A methionine on one strand of the target, a GFA family protein from Ciceribacter, lay against two tryptophans and an alanine from CDR3 of the starting nanobody. Every structure and binding outcome described here was predicted by computation, and none was measured.

Target sequence: MPSNDELPQERRLRGGCMCEAVTYEVADNFLYAINCHCSKCRRTTGSAFKPIAGVAVEDFEVTAGTDNLFRHGDPDGIHDMHCRTCGSLVYSWIAERGTVKVHVPMGTLMDAPSIRPAMHIFVGSKAPWFEITDDLPQYVSFPP

Starting nanobody: EVQLVESGGGLVQAGGSLRLSCVASGITLSRYEMAWYRQPPGNERDWVATITRGSTSYADSVKGRFTVSRDNAKNTLYLQMNSLEPEDTATYYCWDWANAIWGQGTLVTVSS

Predicted structure:
Amino acid sequence: MPSNDELPQERRLRGGCMCEAVTYEVADNFLYAINCHCSKCRRTTGSAFKPIAGVAVEDFEVTAGTDNLFRHGDPDGIHDMHCRTCGSLVYSWIAERGTVKVHVPMGTLMDAPSIRPAMHIFVGSKAPWFEITDDLPQYVSFPP
Amino acid sequence: EVQLVESGGGLVQAGGSLRLSCVASGITLSRYEMAWYRQPPGNERDWVATITRGSTSYADSVKGRFTVSRDNAKNTLYLQMNSLEPEDTATYYCWDWANAIWGQGTLVTVSS
């Protein structure tokens, strides 16, 4: 397929951890956005759910503080990257089915993304003290 | 409003080929993760193939026989199905992860 001469220049969004020791940039060209209610997402964020924006690896770059990242999980598979200083979950590395993607916790974005969450997943593990009040589709686990 | 419309299904003999189309409106489908699913008669929907900007992936049962692709100029997702087998008989759906939208489906029947 002939490529476009250049893709339109996407906005570059800034993000980072609470203390800003770790910062990143990401193209405003997300593959999807999802609210994940699984117990791991709740516990790693300390929140009722994790709002995730998925992005291609080439669209995501840590811009400062690489040496301040702490990895939790499978280094060759799925893992979370936290700031060692403040504990913020900065991004997740999703290597599965022969592909790699980055999941950005949307709360770490400093600039507003153009995409919004389109669904709730793993609502079978939803916090019992939280009520979903939007009209988005809800899935007990993953969409079929 | 976002819509996905599948077409290209039909009756085909085992060993034959079909190409399914999924035309998107209201989105630029080249930006998003898209997938094909299928629902065999009397069964749940099964994942078939996924396409992202950088890669494709396939269920083991279709690997080497099916190819997912897209044509950005036509805003269309394709599923090329070769070496069809009777167990490929199903209604095929395209899925848009960004908007949580299914198409209406297109029926593929593979006769022995």

Residues were numbered sequentially along each chain, not by an antibody scheme. Each variant was made from and compared with the template, the best nanobody up to that point.

## Variant 1: R31K

Lysine replaced Arg31 of CDR1, which hydrogen-bonded to target Asn29. The change was expected to hurt. No reliable binding arrangement emerged, suggesting that positive charge alone could not substitute for arginine.

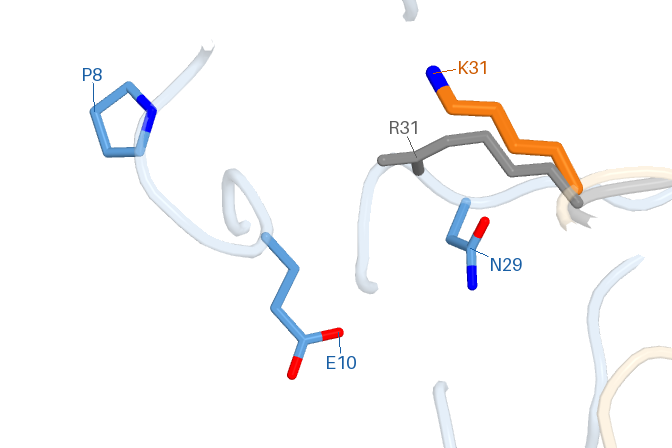
R31K near target Pro8, Glu10 and Asn29, with the old side chain gray, the new one orange and target residues blue. Dashes in these pictures mark polar contacts in a single prediction; the description keeps to bonds found in a majority of the models.

## Variant 2: A100R

Ala100 of CDR3, resting on target Ala118 and Met119, became arginine. This was expected to hurt severely. The complex could not be modelled with confidence, probably because a long, charged side chain did not fit this close, nonpolar contact.

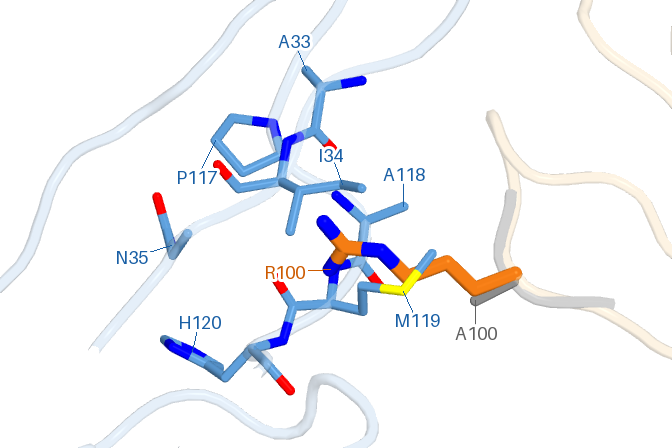
A100R laid onto the template's pose, near target Ile34, Ala118 and Met119.

## Variant 3: W95R

Arginine was substituted for CDR3 Trp95, which lay against target Met119 and Pro143. The change was expected to hurt greatly, and left the nanobody's placement uncertain. Arginine likely made a poor replacement for a broad ring on a hydrophobic surface.

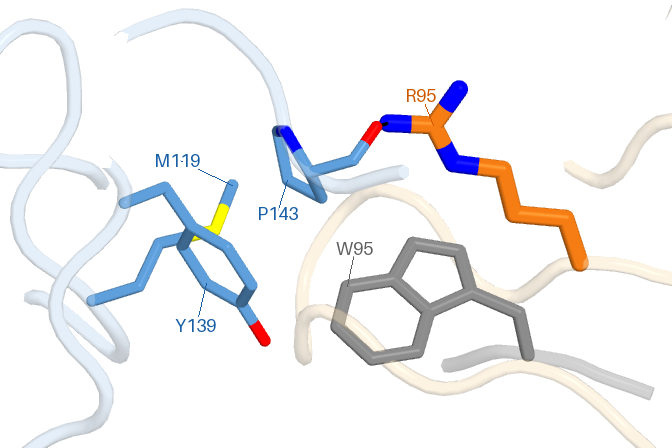
W95R with target Met119, Tyr139 and Pro143.

## Variant 4: Y32M

CDR1 Tyr32 only grazed target Phe30 and Leu31. Changing it to methionine was expected to hurt. No dependable complex was obtained, a result that the tyrosine's sparse contacts did not explain.

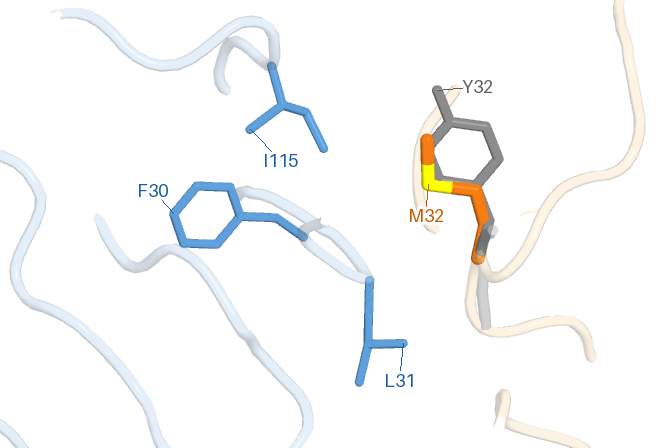
Y32M near target Phe30, Leu31 and Ile115.

## Variant 5: E33Q/T52A

CDR1 Glu33 became glutamine and CDR2 Thr52 became alanine. The glutamate had touched target Tyr32 and formed a salt bridge with target Lys101, whereas the threonine had no consistent partner. Together the changes were expected to help, and both entered the template.

Gln33 still touched target Tyr32, hydrogen-bonded to Lys101 and added a backbone-to-backbone hydrogen bond with target Leu31, against which Ala52 now rested. A closer fit around that leucine was a plausible cause, although neither change was tested alone.

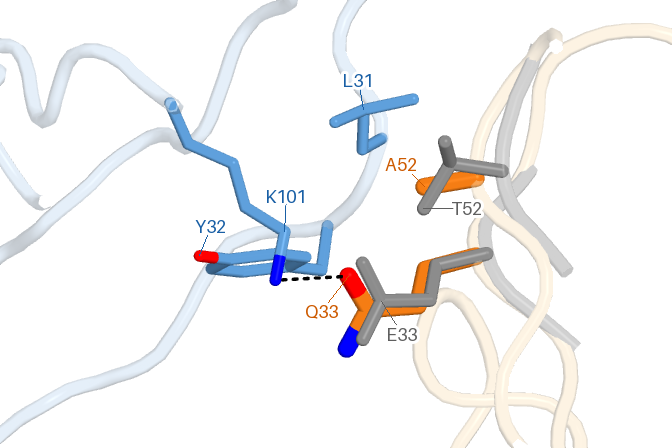
E33Q/T52A with target Leu31, Tyr32 and Lys101.

## Variant 6: Q33Y/R53P

Tyrosine replaced Gln33, the partner of target Leu31, Tyr32 and Lys101, while proline replaced CDR2 Arg53, which formed salt bridges with target Glu58 and Asp59. The pair was expected to hurt and yielded no trustworthy complex. Added bulk, lost charge or a constrained backbone could each have been responsible.

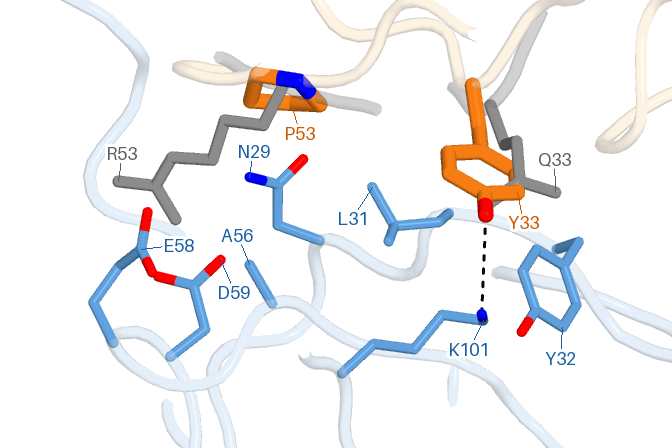
Q33Y/R53P with target Leu31, Tyr32, Glu58, Asp59 and Lys101.

## Variant 7: R53D

Nanobody Arg53, paired with target Glu58 and Asp59, became aspartate. Reversing the charge was expected to hurt badly. The nanobody found no convincing position, presumably because the new carboxylate was repelled by the acidic pair.

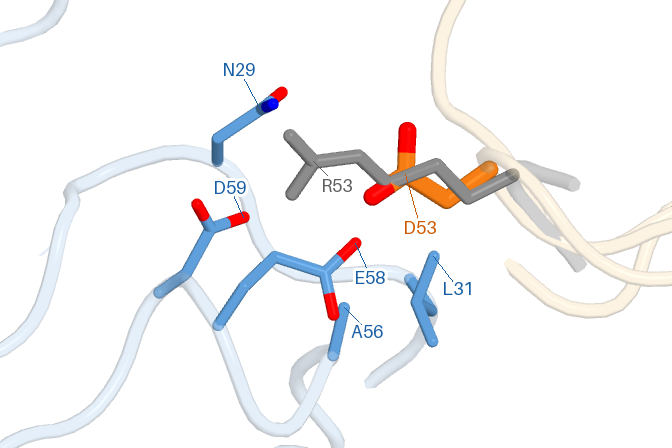
R53D near target Ala56, Glu58 and Asp59.

## Variant 8: Y32L

Leucine took the place of nanobody Tyr32, which brushed target Phe30 and Leu31. This change was expected to hurt. The leucine made no lasting contact, and nanobody Ala52 lost its packing against target Leu31, hinting that the tyrosine positioned neighbouring residues.

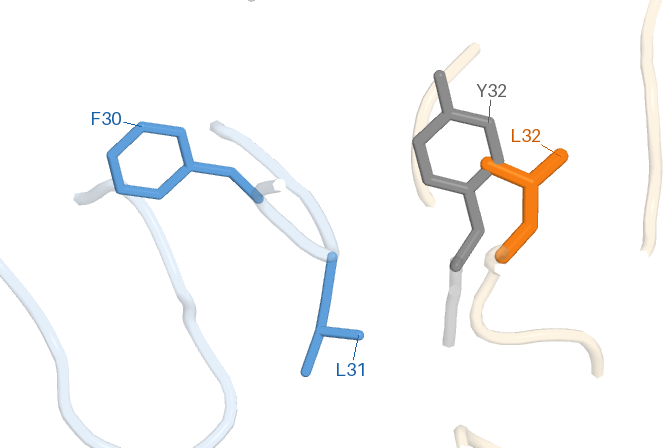
Y32L beside target Phe30 and Leu31.

## Variant 9: R53K

Nanobody Arg53, the salt-bridge partner of target Glu58 and Asp59, became lysine. The change was expected to help and was carried forward. Lys53 kept the bridge to Asp59 and settled against target Ala56, Glu58 and Asp59. Its slimmer side chain may have fitted better while preserving the complementary charge.

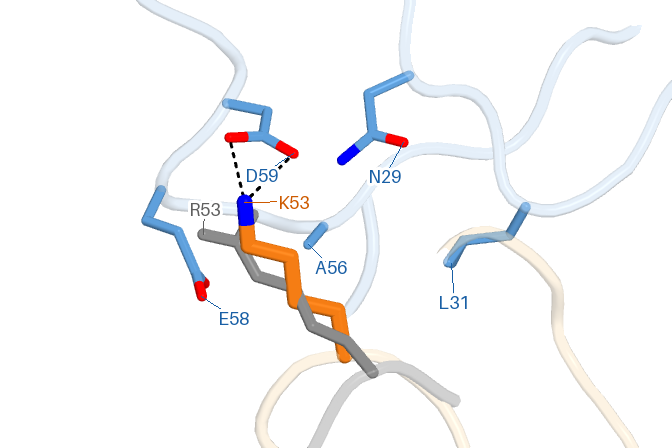
R53K with target Ala56, Glu58 and Asp59.

## Variant 10: R31L

In the template, Arg31 hydrogen-bonded to target Asn29 and the backbone of target Asp28. Leucine in its place was expected to make little difference, so arginine stayed. The leucine only skimmed target Asn29, Phe30 and Leu31, and the contacts did not explain why losing the hydrogen bonds was tolerated.

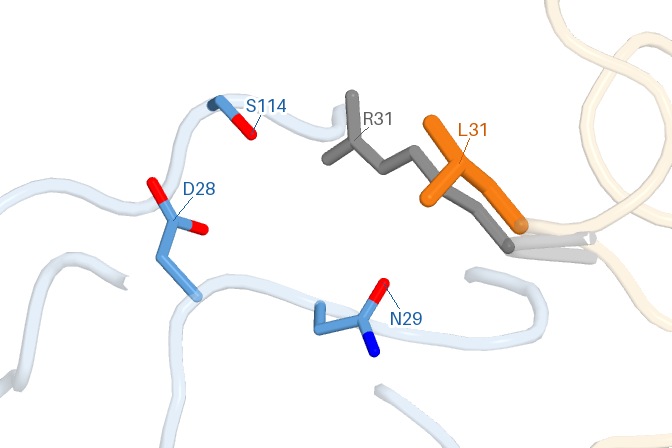
R31L near target Asp28, Asn29 and Ser114.

## Variant 11: N99H

Histidine replaced CDR3 Asn99, which lightly touched target Ala118. This was expected to help, and His99 joined the template. Its contact with Ala118 was just as marginal, leaving the gain unexplained.

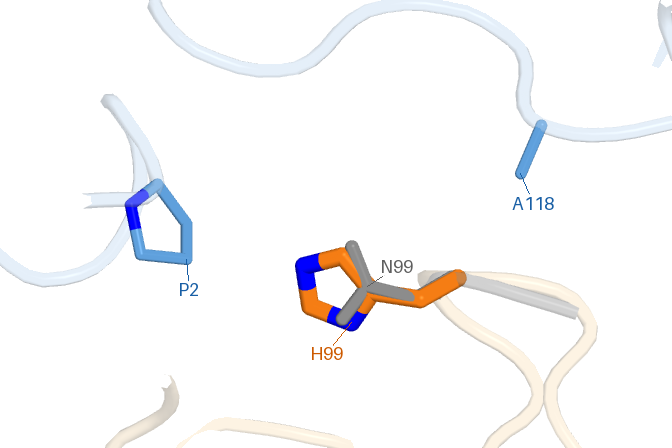
N99H near target Pro2 and Ala118.

## Variant 12: S57G

CDR2 Ser57, in faint contact with target Arg97 and Thr99, became glycine. Removing the side chain was expected to help, and the change was retained.

Gly57 only brushed the target's Arg97–Thr99 loop. Elsewhere, nanobody Thr50 gained packing against target Thr99, Lys53 a salt bridge to target Glu58, and Trp97 contact with target Phe142, while Gln33 lost its hydrogen bond to target Lys101. Glycine's small size or flexibility may have let the interface resettle.

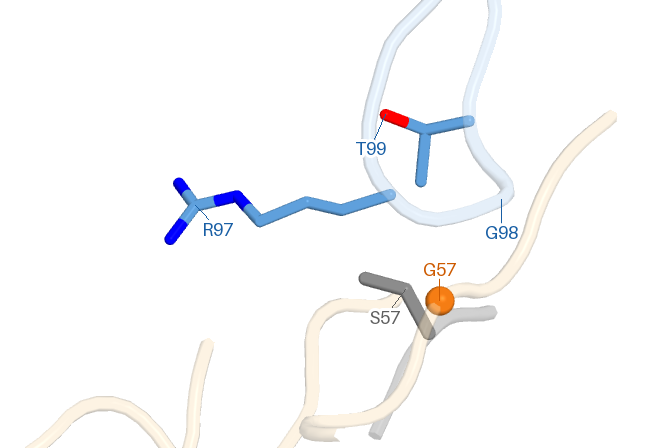
S57G beside target Arg97, Gly98 and Thr99.

## Variant 13: W95Y/A100V

In CDR3, tyrosine replaced Trp95, which covered target Met119 and Tyr139, and valine replaced Ala100, which met target Ala118 and Met119. The combination was expected to hurt.

Val100 kept the alanine's contacts and also reached target Pro137 and Tyr139, but Tyr95 scarcely met the tryptophan's partners, and nanobody Trp97 lost contact with target Ile34. Weaker aromatic packing may have outweighed the added contacts, though either change could have caused it.

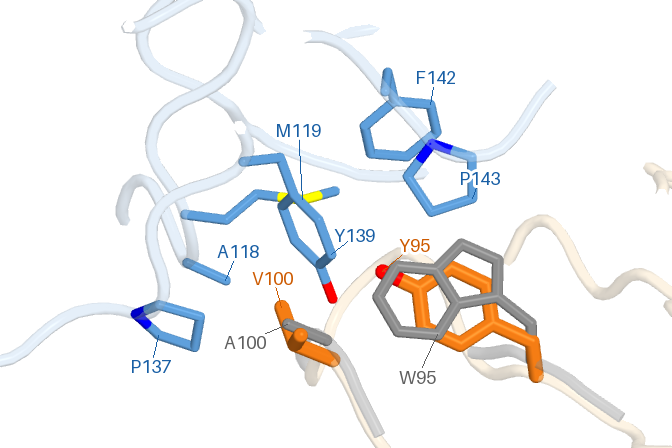
W95Y/A100V with target Ala118, Met119, Pro137 and Tyr139.

## Variant 14: Y32P

Proline was introduced for nanobody Tyr32, at the fringe of target Phe30 and Leu31. It was expected to hurt. Only a light touch on Leu31 remained, and losing the ring may have deprived CDR1 of support.

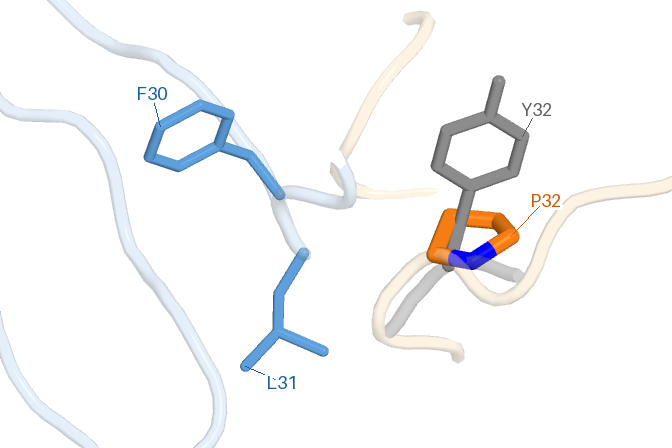
Y32P beside target Phe30 and Leu31.

## Variant 15: R31M

Nanobody Arg31, which hydrogen-bonded to target Asp28 and Asn29 and also lay against the latter, became methionine. The change was expected to hurt. Methionine made only glancing contact with target Asn29, Phe30 and Leu31. The lost hydrogen bonds were at most a partial explanation, since leucine had been tolerated in an earlier template.

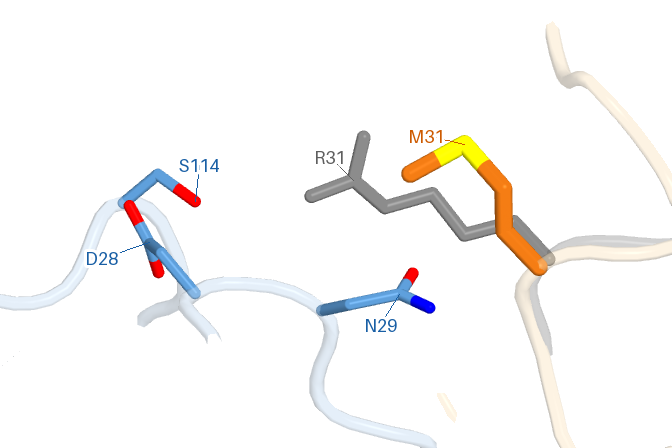
R31M near target Asp28, Asn29 and Ser114.

## Variant 16: R31F

The same arginine, bonded to target Asp28 and Asn29, was exchanged for phenylalanine, which was expected to hurt. The ring lay against Asn29 without either hydrogen bond. Nanobody Gln33 regained its bond to target Lys101, but this apparently did not compensate.

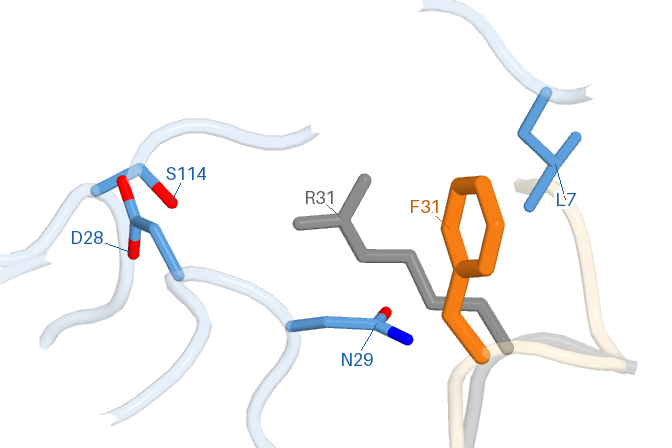
R31F with target Leu7, Asp28, Asn29 and Ser114.

## Variant 17: Y58L

CDR2 Tyr58, which just reached target Arg97, became leucine. This was expected neither to help nor to hurt appreciably, and the template was unchanged. Leucine touched Arg97 as lightly, consistent with a peripheral position.

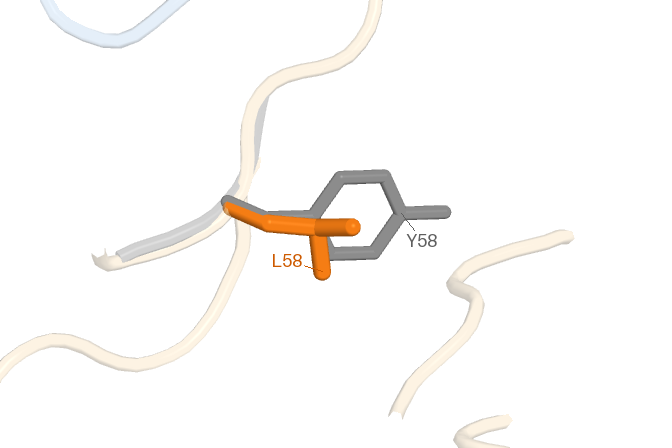
Y58L, with no target residue close enough to be drawn.

## Variant 18: Y32K

Lysine replaced nanobody Tyr32, a loose neighbour of target Phe30 and Leu31. The change was expected to hurt severely.

Lys32 hydrogen-bonded to the backbone of target Phe30, but nanobody Arg31 lost its bond to target Asn29, Gln33 its backbone bond to target Leu31, and Thr50 its packing against target Thr99. Like the other replacements here, this suggested that tyrosine held the surrounding loops in register.

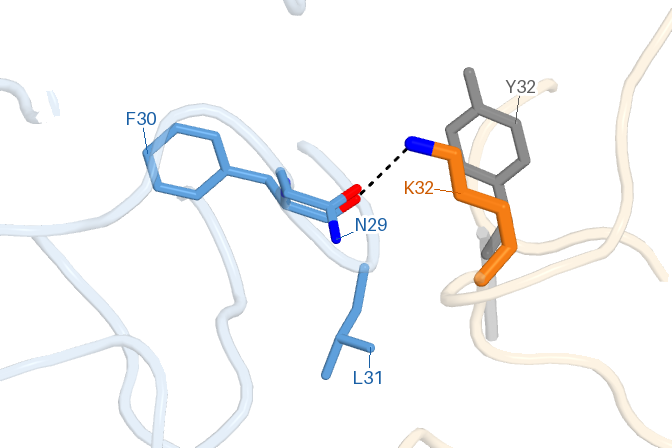
Y32K with target Asn29, Phe30 and Leu31.

## The resulting design

The best design carried E33Q/T52A/R53K/S57G/N99H. Together these changes were expected to help greatly relative to the starting nanobody, and the interface was predicted with confidence.

Final nanobody: EVQLVESGGGLVQAGGSLRLSCVASGITLSRYQMAWYRQPPGNERDWVATIAKGSTGYADSVKGRFTVSRDNAKNTLYLQMNSLEPEDTATYYCWDWAHAIWGQGTLVTVSS

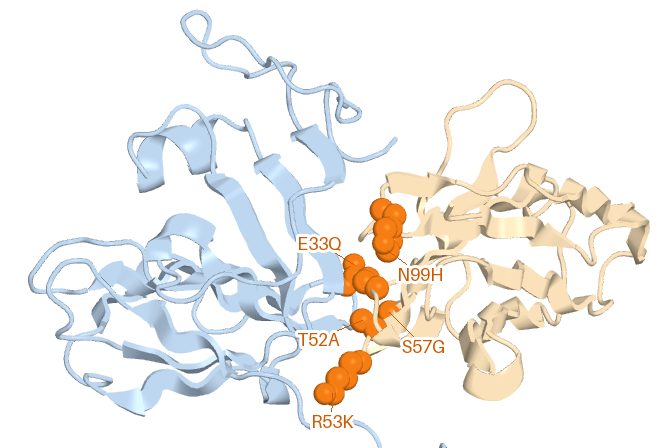
The whole final complex, with the target pale blue, the nanobody pale orange and side chains that differ from the start as orange spheres.

The predictions favored a hydrophobic CDR3 surface around target Met119, with tryptophans at nanobody positions 95 and 97 and a small alanine at 100. Trp97, never varied, also met target Tyr32, Ile34, Phe142 and Pro143, while framework Trp47 and Trp102 lay against target Arg97 and Pro144. Opposite target Glu58 and Asp59, position 53 did best with a positive charge, preferably lysine. Nanobody Gln33 and Ala52 were favored as a pair around target Leu31, and nothing tried surpassed Arg31 against target Asp28 and Asn29. Nanobody Tyr32, Gly57 and His99 were preferred despite little direct contact. The predictions argued against arginine at 95 or 100, the W95Y/A100V and Q33Y/R53P pairs, a negative charge at 53, and every tested replacement of nanobody Tyr32.